The starting design is a 122-residue nanobody set against a YcfA family protein, which it meets with all three of its binding loops, CDR1, CDR2 and CDR3. Every structure and outcome here comes from computational prediction and assessment of the interface, not from measurement.

Target sequence: MVTRDFSGYDVMKVLVNKGNFERTRVRGDHVRLEWVHPDGSDVETRHVTVPLHDRVRVGTLRQIAENAGAKEFDAFCRWVDRNR

Starting nanobody: ELQLVESGGGLVQAGGSLTVSCAASGRTIRNYYMAWSRQAPGKERELVAGIYSSGSTNYADTVKGRFTISRDNAKNTLYLQMNSLKPEDTAMYYCAASTGLSEELFSESYYWGQGTQVTVSG

Structure prediction before any mutation:
Amino acid sequence: MVTRDFSGYDVMKVLVNKGNFERTRVRGDHVRLEWVHPDGSDVETRHVTVPLHDRVRVGTLRQIAENAGAKEFDAFCRWVDRNR
Amino acid sequence: ELQLVESGGGLVQAGGSLTVSCAASGRTIRNYYMAWSRQAPGKERELVAGIYSSGSTNYADTVKGRFTISRDNAKNTLYLQMNSLKPEDTAMYYCAASTGLSEELFSESYYWGQGTQVTVSG
Repeated sequence: MVTRDFSGYDVMKVLVNKGNFERTRVRGDHVRLEWVHPDGSDVETRHVTVPLHDRVRVGTLRQIAENAGAKEFDAFCRWVDRNR
Repeated sequence: ELQLVESGGGLVQAGGSLTVSCAASGRTIRNYYMAWSRQAPGKERELVAGIYSSGSTNYADTVKGRFTISRDNAKNTLYLQMNSLKPEDTAMYYCAASTGLSEELFSESYYWGQGTQVTVSG
């Protein structure tokens, strides 16, 4: 069974602390995160926007997982749950 | 191309301490997940410790409390401080750098060093 019930803070914290994302900007109740491929930004860059709500809607969570580069949504959720 | 060269291995008595180092060249290590793995004869490599670009760390249960991973981005060097060494810590120690987010997100490639031998007697 895989929980999908996360706060935006949970998701942001795991992406920054265990996913090598950096916070680049906060606008209102959203944070923008960036991951730059360590071999160089011309190789690949990923951008994720995380709403800092008490609960992230599942559709938004799916978009976050896809933009972060996760191949499977349930794997992303397990990873966040283990590392929050 | 990122290259990794380990050093500092040697023979140490049980209960002793040793620091191994991993000098990186070709690229800065700042944005990599960096790790130490070890391999004893006849066994598979196992993760010992890792450090994310954020500074967050993880450790194998068998070394927790005894080993400390750290990185110095200015010197482009990864360290493993090993205290309270036991004979079962005897292994070839390898420095590694991941180009992916983490192993768990299925986007991974690794650079590996050649290893440095740590032998714990007694």

Numbering runs sequentially along each chain, with no antibody scheme. The nanobody's R27, N31, Y32, T99 and Y111 gather around a target loop, H37 to D39. CDR2 lies against target N17, K18 and N20, where a helix ends, while CDR3's L101 and L105 rest on target G19, A70 and W79. Each trial mutates the baseline, the best design so far.

What does S54G/F106V do to the starting design? It is expected to reduce affinity. In CDR2, S54 hydrogen-bonds to the backbone of target N17, while CDR3's F106 only grazes target K71. Both side chains shrink, but the variant cannot be placed reliably, so the cause is unclear.

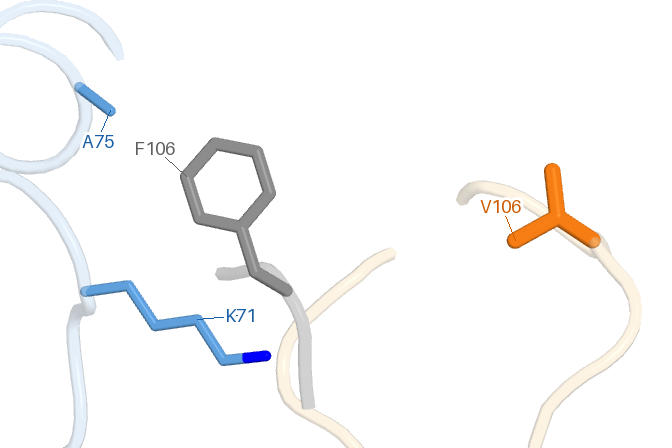
F106V overlaid on the earlier pose near target K71 and A75, with the old side chain gray, the new one orange and target residues blue. Here and below, any dashes link polar atoms that lie close in one sampled model; the text follows the consensus of the predictions, so the two can differ.

How does T99Y/L101D fare in CDR3? The variant is predicted to bind much more weakly. T99 ordinarily sits against target H37, and L101 against G19. No dependable pose emerges, though crowding from tyrosine or the cost of burying aspartate's charge could be responsible.

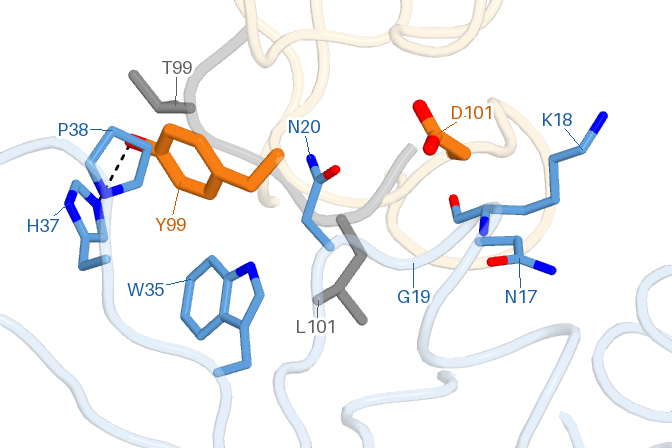
T99Y/L101D near target G19, H37 and P38.

What about N31T/S53H/Y111N, one mutation in each loop? This is expected to reduce affinity sharply. In the baseline, N31 touches target P38, S53 hydrogen-bonds to N20, and Y111 to D39. The replacements may disturb that polar fit, but their positions are uncertain.

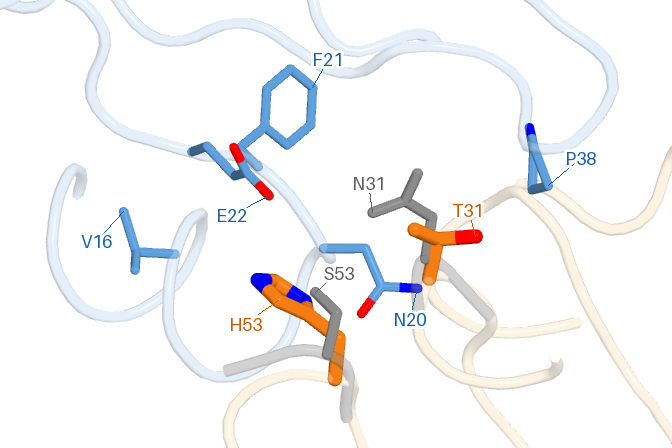
S53H and N31T near target N20, E22 and P38.

Where does G100P/L101I lead? To much weaker predicted binding. G100 has no stable target contact, L101 lies on target G19, and the variant finds no convincing pose. Proline restricts the backbone and might reshape CDR3, although this trial cannot separate the two mutations.

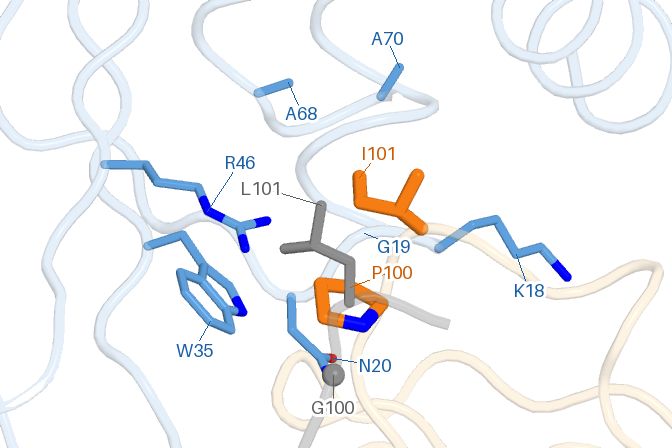
G100P/L101I near target G19, W35 and A68.

What follows from Y52R/T99S/L101A? Binding is predicted to be far weaker. The original residues lean on target K18, H37 and G19, respectively. Arginine would bring positive charge near a lysine, and the smaller residues would cover less surface, but without a trustworthy pose these remain inferences.

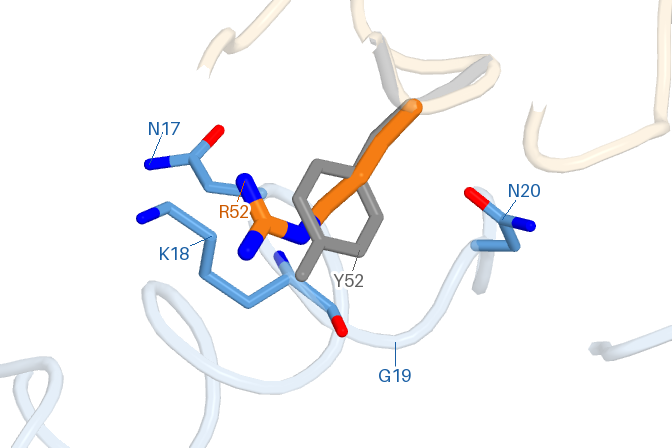
Y52R overlaid on the earlier pose near target N17 to N20.

How does L101I/F106Y compare? It is expected to enhance affinity greatly, and becomes the baseline. Residue 101 shifts its contact from target G19 to W79, residue 106 goes from brushing K71 to resting on G69, and L105 gains target A75. CDR3 seems to fit this largely nonpolar patch better. Isoleucine is evidently acceptable here, which casts suspicion on proline in the earlier pairing.

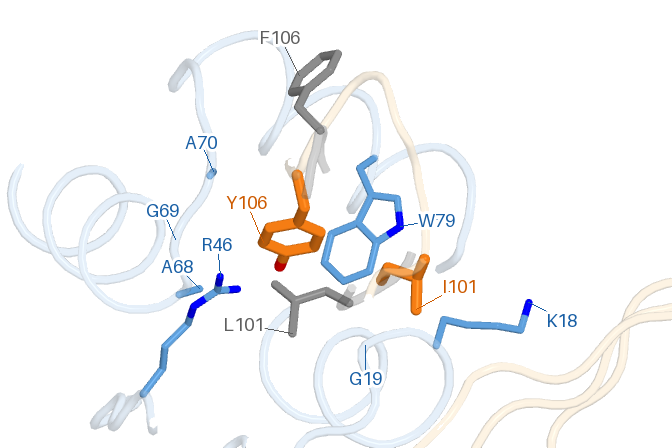
L101I/F106Y near target G19, G69 and W79.

What happens with N31R/E103P? The variant is predicted to bind more tightly, and both mutations are kept. R31 preserves the backbone hydrogen bond to target N20 and the P38 contact, and its longer side chain also reaches V36. P103 gives up a backbone hydrogen bond to target K71. Added reach or a stiffer CDR3 may outweigh that loss.

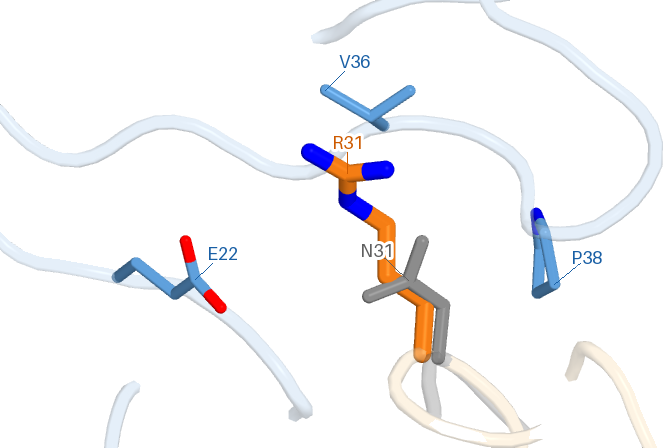
N31R near target E22, V36 and P38.

What is the effect of Y32R/S102N? It is expected to reduce affinity substantially. R32 turns a hydrogen bond with target D39 into a salt bridge, and I101 gains target F21 and W35. However, Y111 loses its hydrogen bond to D39, and residues 99, 102 and 106 part from target H37, W79 and R46. The new charge pair may come at the expense of the surrounding fit.

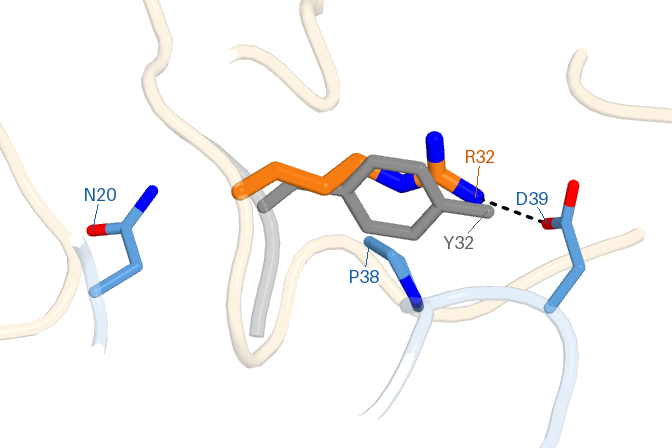
Y32R near target N20, P38 and D39.

Does R31K/Y106F make a difference? Yes, it is predicted to bind more weakly. K31 retains target P38 but loses V36 and the bond to N20. Residue 106, lying on target R46 in this baseline, moves to G69 and W79. Positive charge alone may not reproduce what arginine offers.

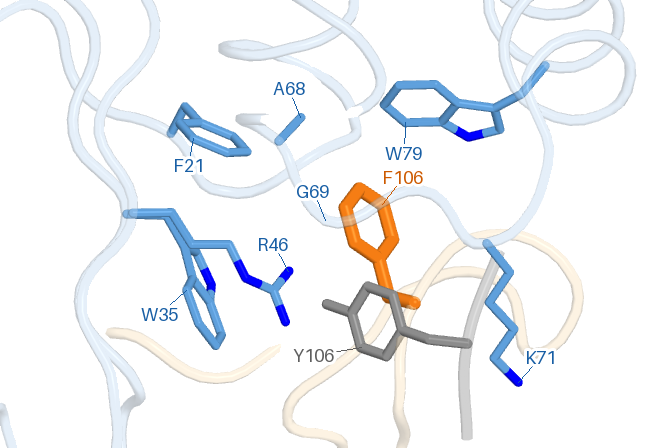
Y106F near target R46, G69 and W79.

What comes of R27K/S53D/Y111H? It is expected to reduce affinity markedly. The mutations replace R27's salt bridge and Y111's hydrogen bond with target D39, along with the serine that bonds to N20. These interactions probably depend on precise reach, but the variant's placement is too uncertain to tell.

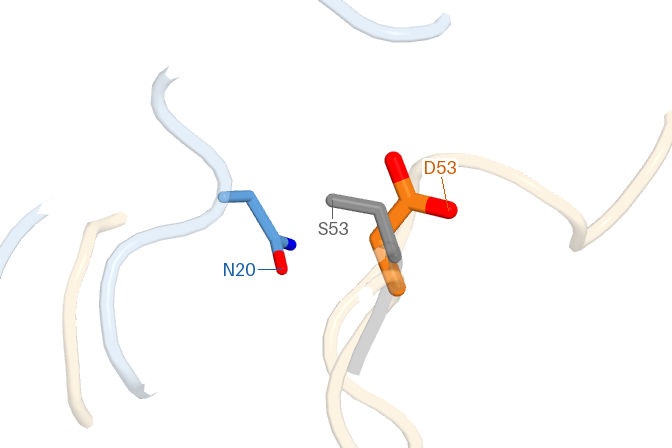
S53D beside target N20.

How do the two aromatic rings of R31F/L105F perform? Predicted binding is weaker. F31 keeps target N20 and P38 but loses V36. F105 spreads onto target A68 and G69 while giving up a backbone hydrogen bond with K71. Nearby, Y106 trades target R46 for G69 and A70, and E104 gains W79, so broader contact need not mean a better fit.

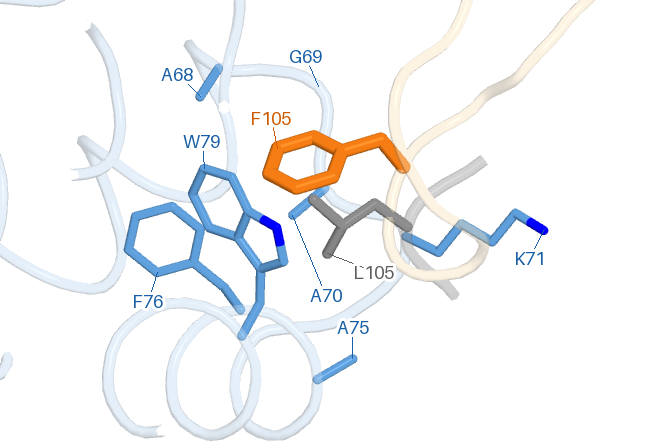
L105F near target A70, K71, F76 and W79.

And if the pair is R31F/Y106K? This variant is predicted to bind far more weakly. F31 again lacks target V36, while K106 leaves R46 for a backbone hydrogen bond with G69, and E104 gains W79. Since the previous trial shares R31F, lysine at 106 appears costlier than phenylalanine at 105, perhaps because target R46 and K71 are also positive.

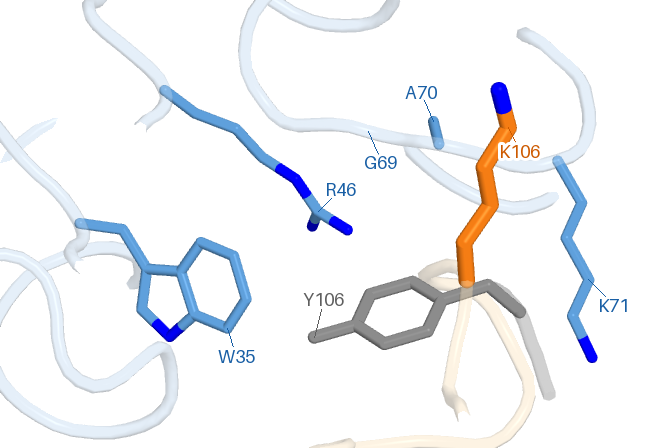
Y106K near target R46, G69 and K71.

What does S56R/L105I bring? It is expected to reduce affinity considerably. R56 touches target N17 but loses serine's hydrogen bond to that backbone. I105 holds only target W79, surrendering A70, F76 and the K71 backbone bond, possibly because isoleucine branches closer to the main chain. Either mutation could account for the drop.

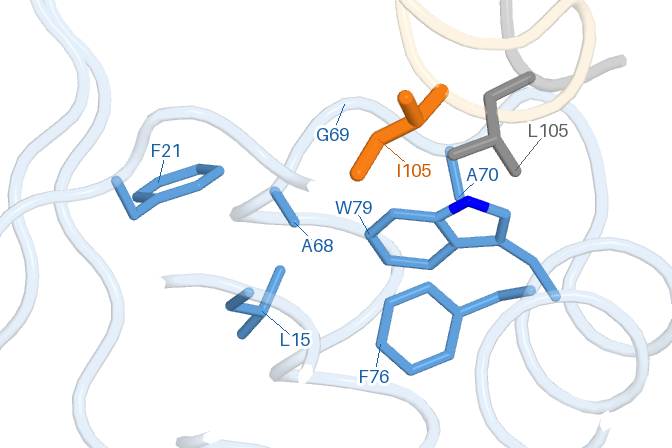
L105I near target A70, F76 and W79.

How does the conservative pair R30K/Y52F turn out? It is predicted to bind more weakly. K30 loses arginine's salt bridge with target E22, whereas F52 still lies against K18. The missing bridge is a plausible cause, though Y106 also slips off target R46 and the lost hydroxyl may matter.

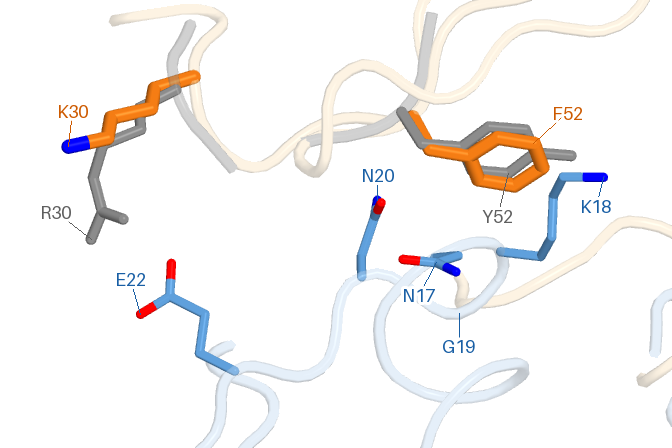
R30K/Y52F near target K18 and E22.

What happens under Y32L/Y106P? Binding is predicted to weaken greatly. Y32 normally rests on target P38 and hydrogen-bonds to D39, while Y106 meets R46. Leucine cannot supply that side-chain bond and proline may distort CDR3, but no reliable pose is available to check.

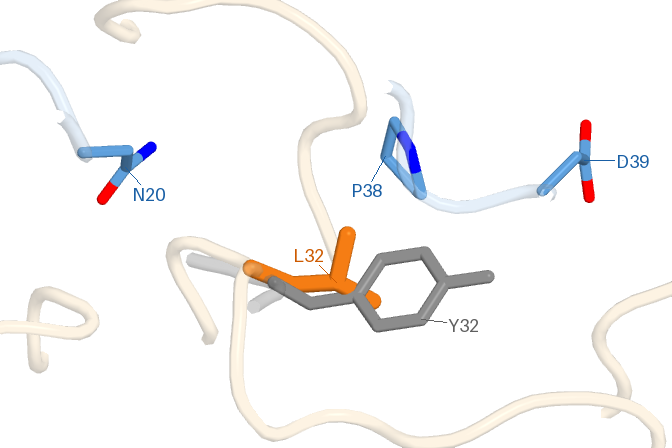
Y32L near target N20, P38 and D39.

Where does Y33F/N58D/S109K take the design? It is expected to enhance affinity, and all three mutations join the baseline. Previously unengaged, residue 58 now forms a salt bridge with target K18, as S56 shifts from K18 toward N17. Residue 33 still only skims target N20, and K109 newly brushes D39. Complementary charge is a reasonable explanation, though no mutation is tested alone.

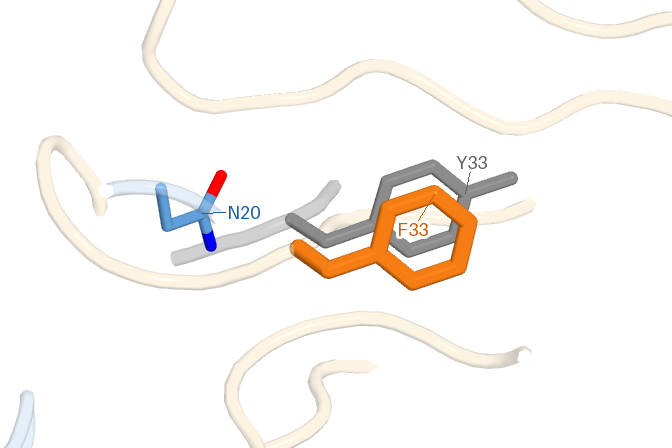
Y33F beside target N20.

What does D58S/Y106F/S107A change? Predicted affinity is about the same, so the baseline stays. S58 forfeits the bridge to target K18, and S56 and S102 lose packing on N17 and W79. Meanwhile residue 106 moves from target K71 onto G69, A70 and W79, and A107 grazes K71. Gains and losses may simply cancel.

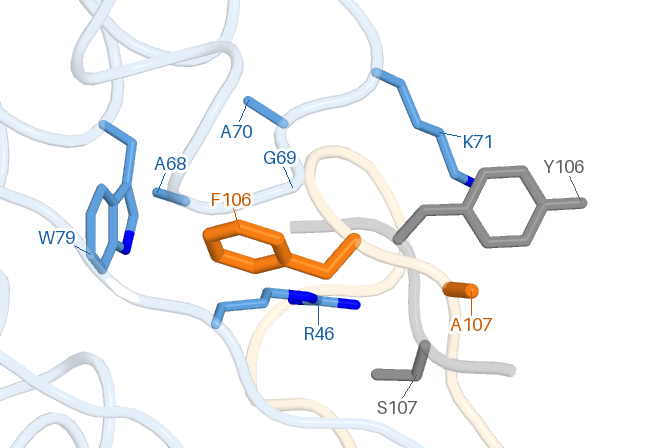
Y106F/S107A near target G69, A70, K71 and W79.

How does S54Y/T99R fare? It is predicted to bind much more weakly. Y54 reaches target V16 but abandons the hydrogen bond to N17's backbone. R99 keeps target H37 and adds P38, while I101 loses its baseline contact with G19. Despite a new salt bridge from R31 to target E22, the larger residues may unsettle a close fit.

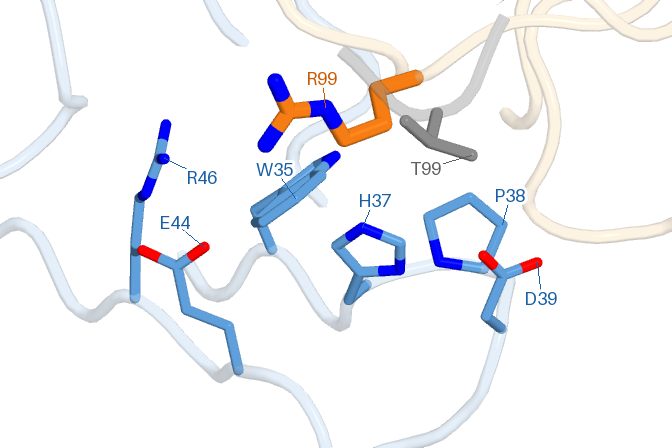
T99R near target H37, P38 and D39.

The best design overall carries N31R/Y33F/N58D/L101I/E103P/F106Y/S109K and is predicted to bind far more tightly than the start.

Final nanobody: ELQLVESGGGLVQAGGSLTVSCAASGRTIRRYFMAWSRQAPGKERELVAGIYSSGSTDYADTVKGRFTISRDNAKNTLYLQMNSLKPEDTAMYYCAASTGISPELYSEKYYWGQGTQVTVSG

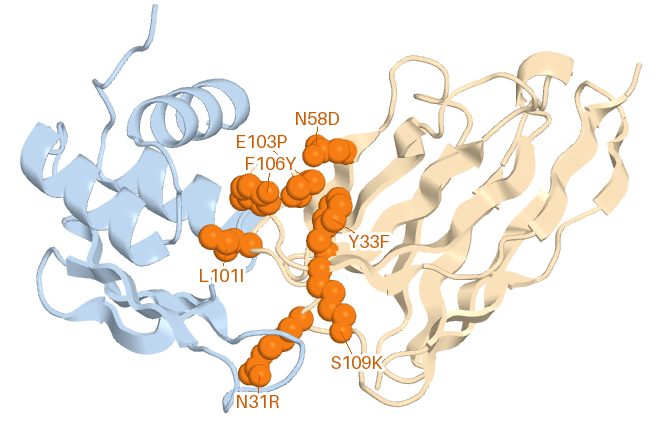
The final complex, with the target pale blue, the nanobody pale orange and side chains that differ from the start as orange spheres.

What, then, does this target want from a binder? Because the mutations come in groups, each preference is an inference. Around target V36 to D39, the predictions favor arginines at binder positions 27 and 31, hydrogen-bonding tyrosines at 32 and 111, and a compact threonine at 99, with R30 pairing with target E22. Against target N17 to N20, they favor small hydrogen-bonding serines at 53, 54 and 56 beside Y52. Binder D58 complements target K18, although its loss can apparently be offset.

For the patch around target G19, A70 and W79, the predictions favor isoleucine at 101, leucine at 105 and an aromatic ring at 106. They discourage bulky replacements for the CDR2 serines or T99, aspartate at 101, lysine at 106, and swapping the CDR1 arginines for lysine. Proline depends on its place, accompanying a predicted gain at 103 but large predicted losses at 100 and 106.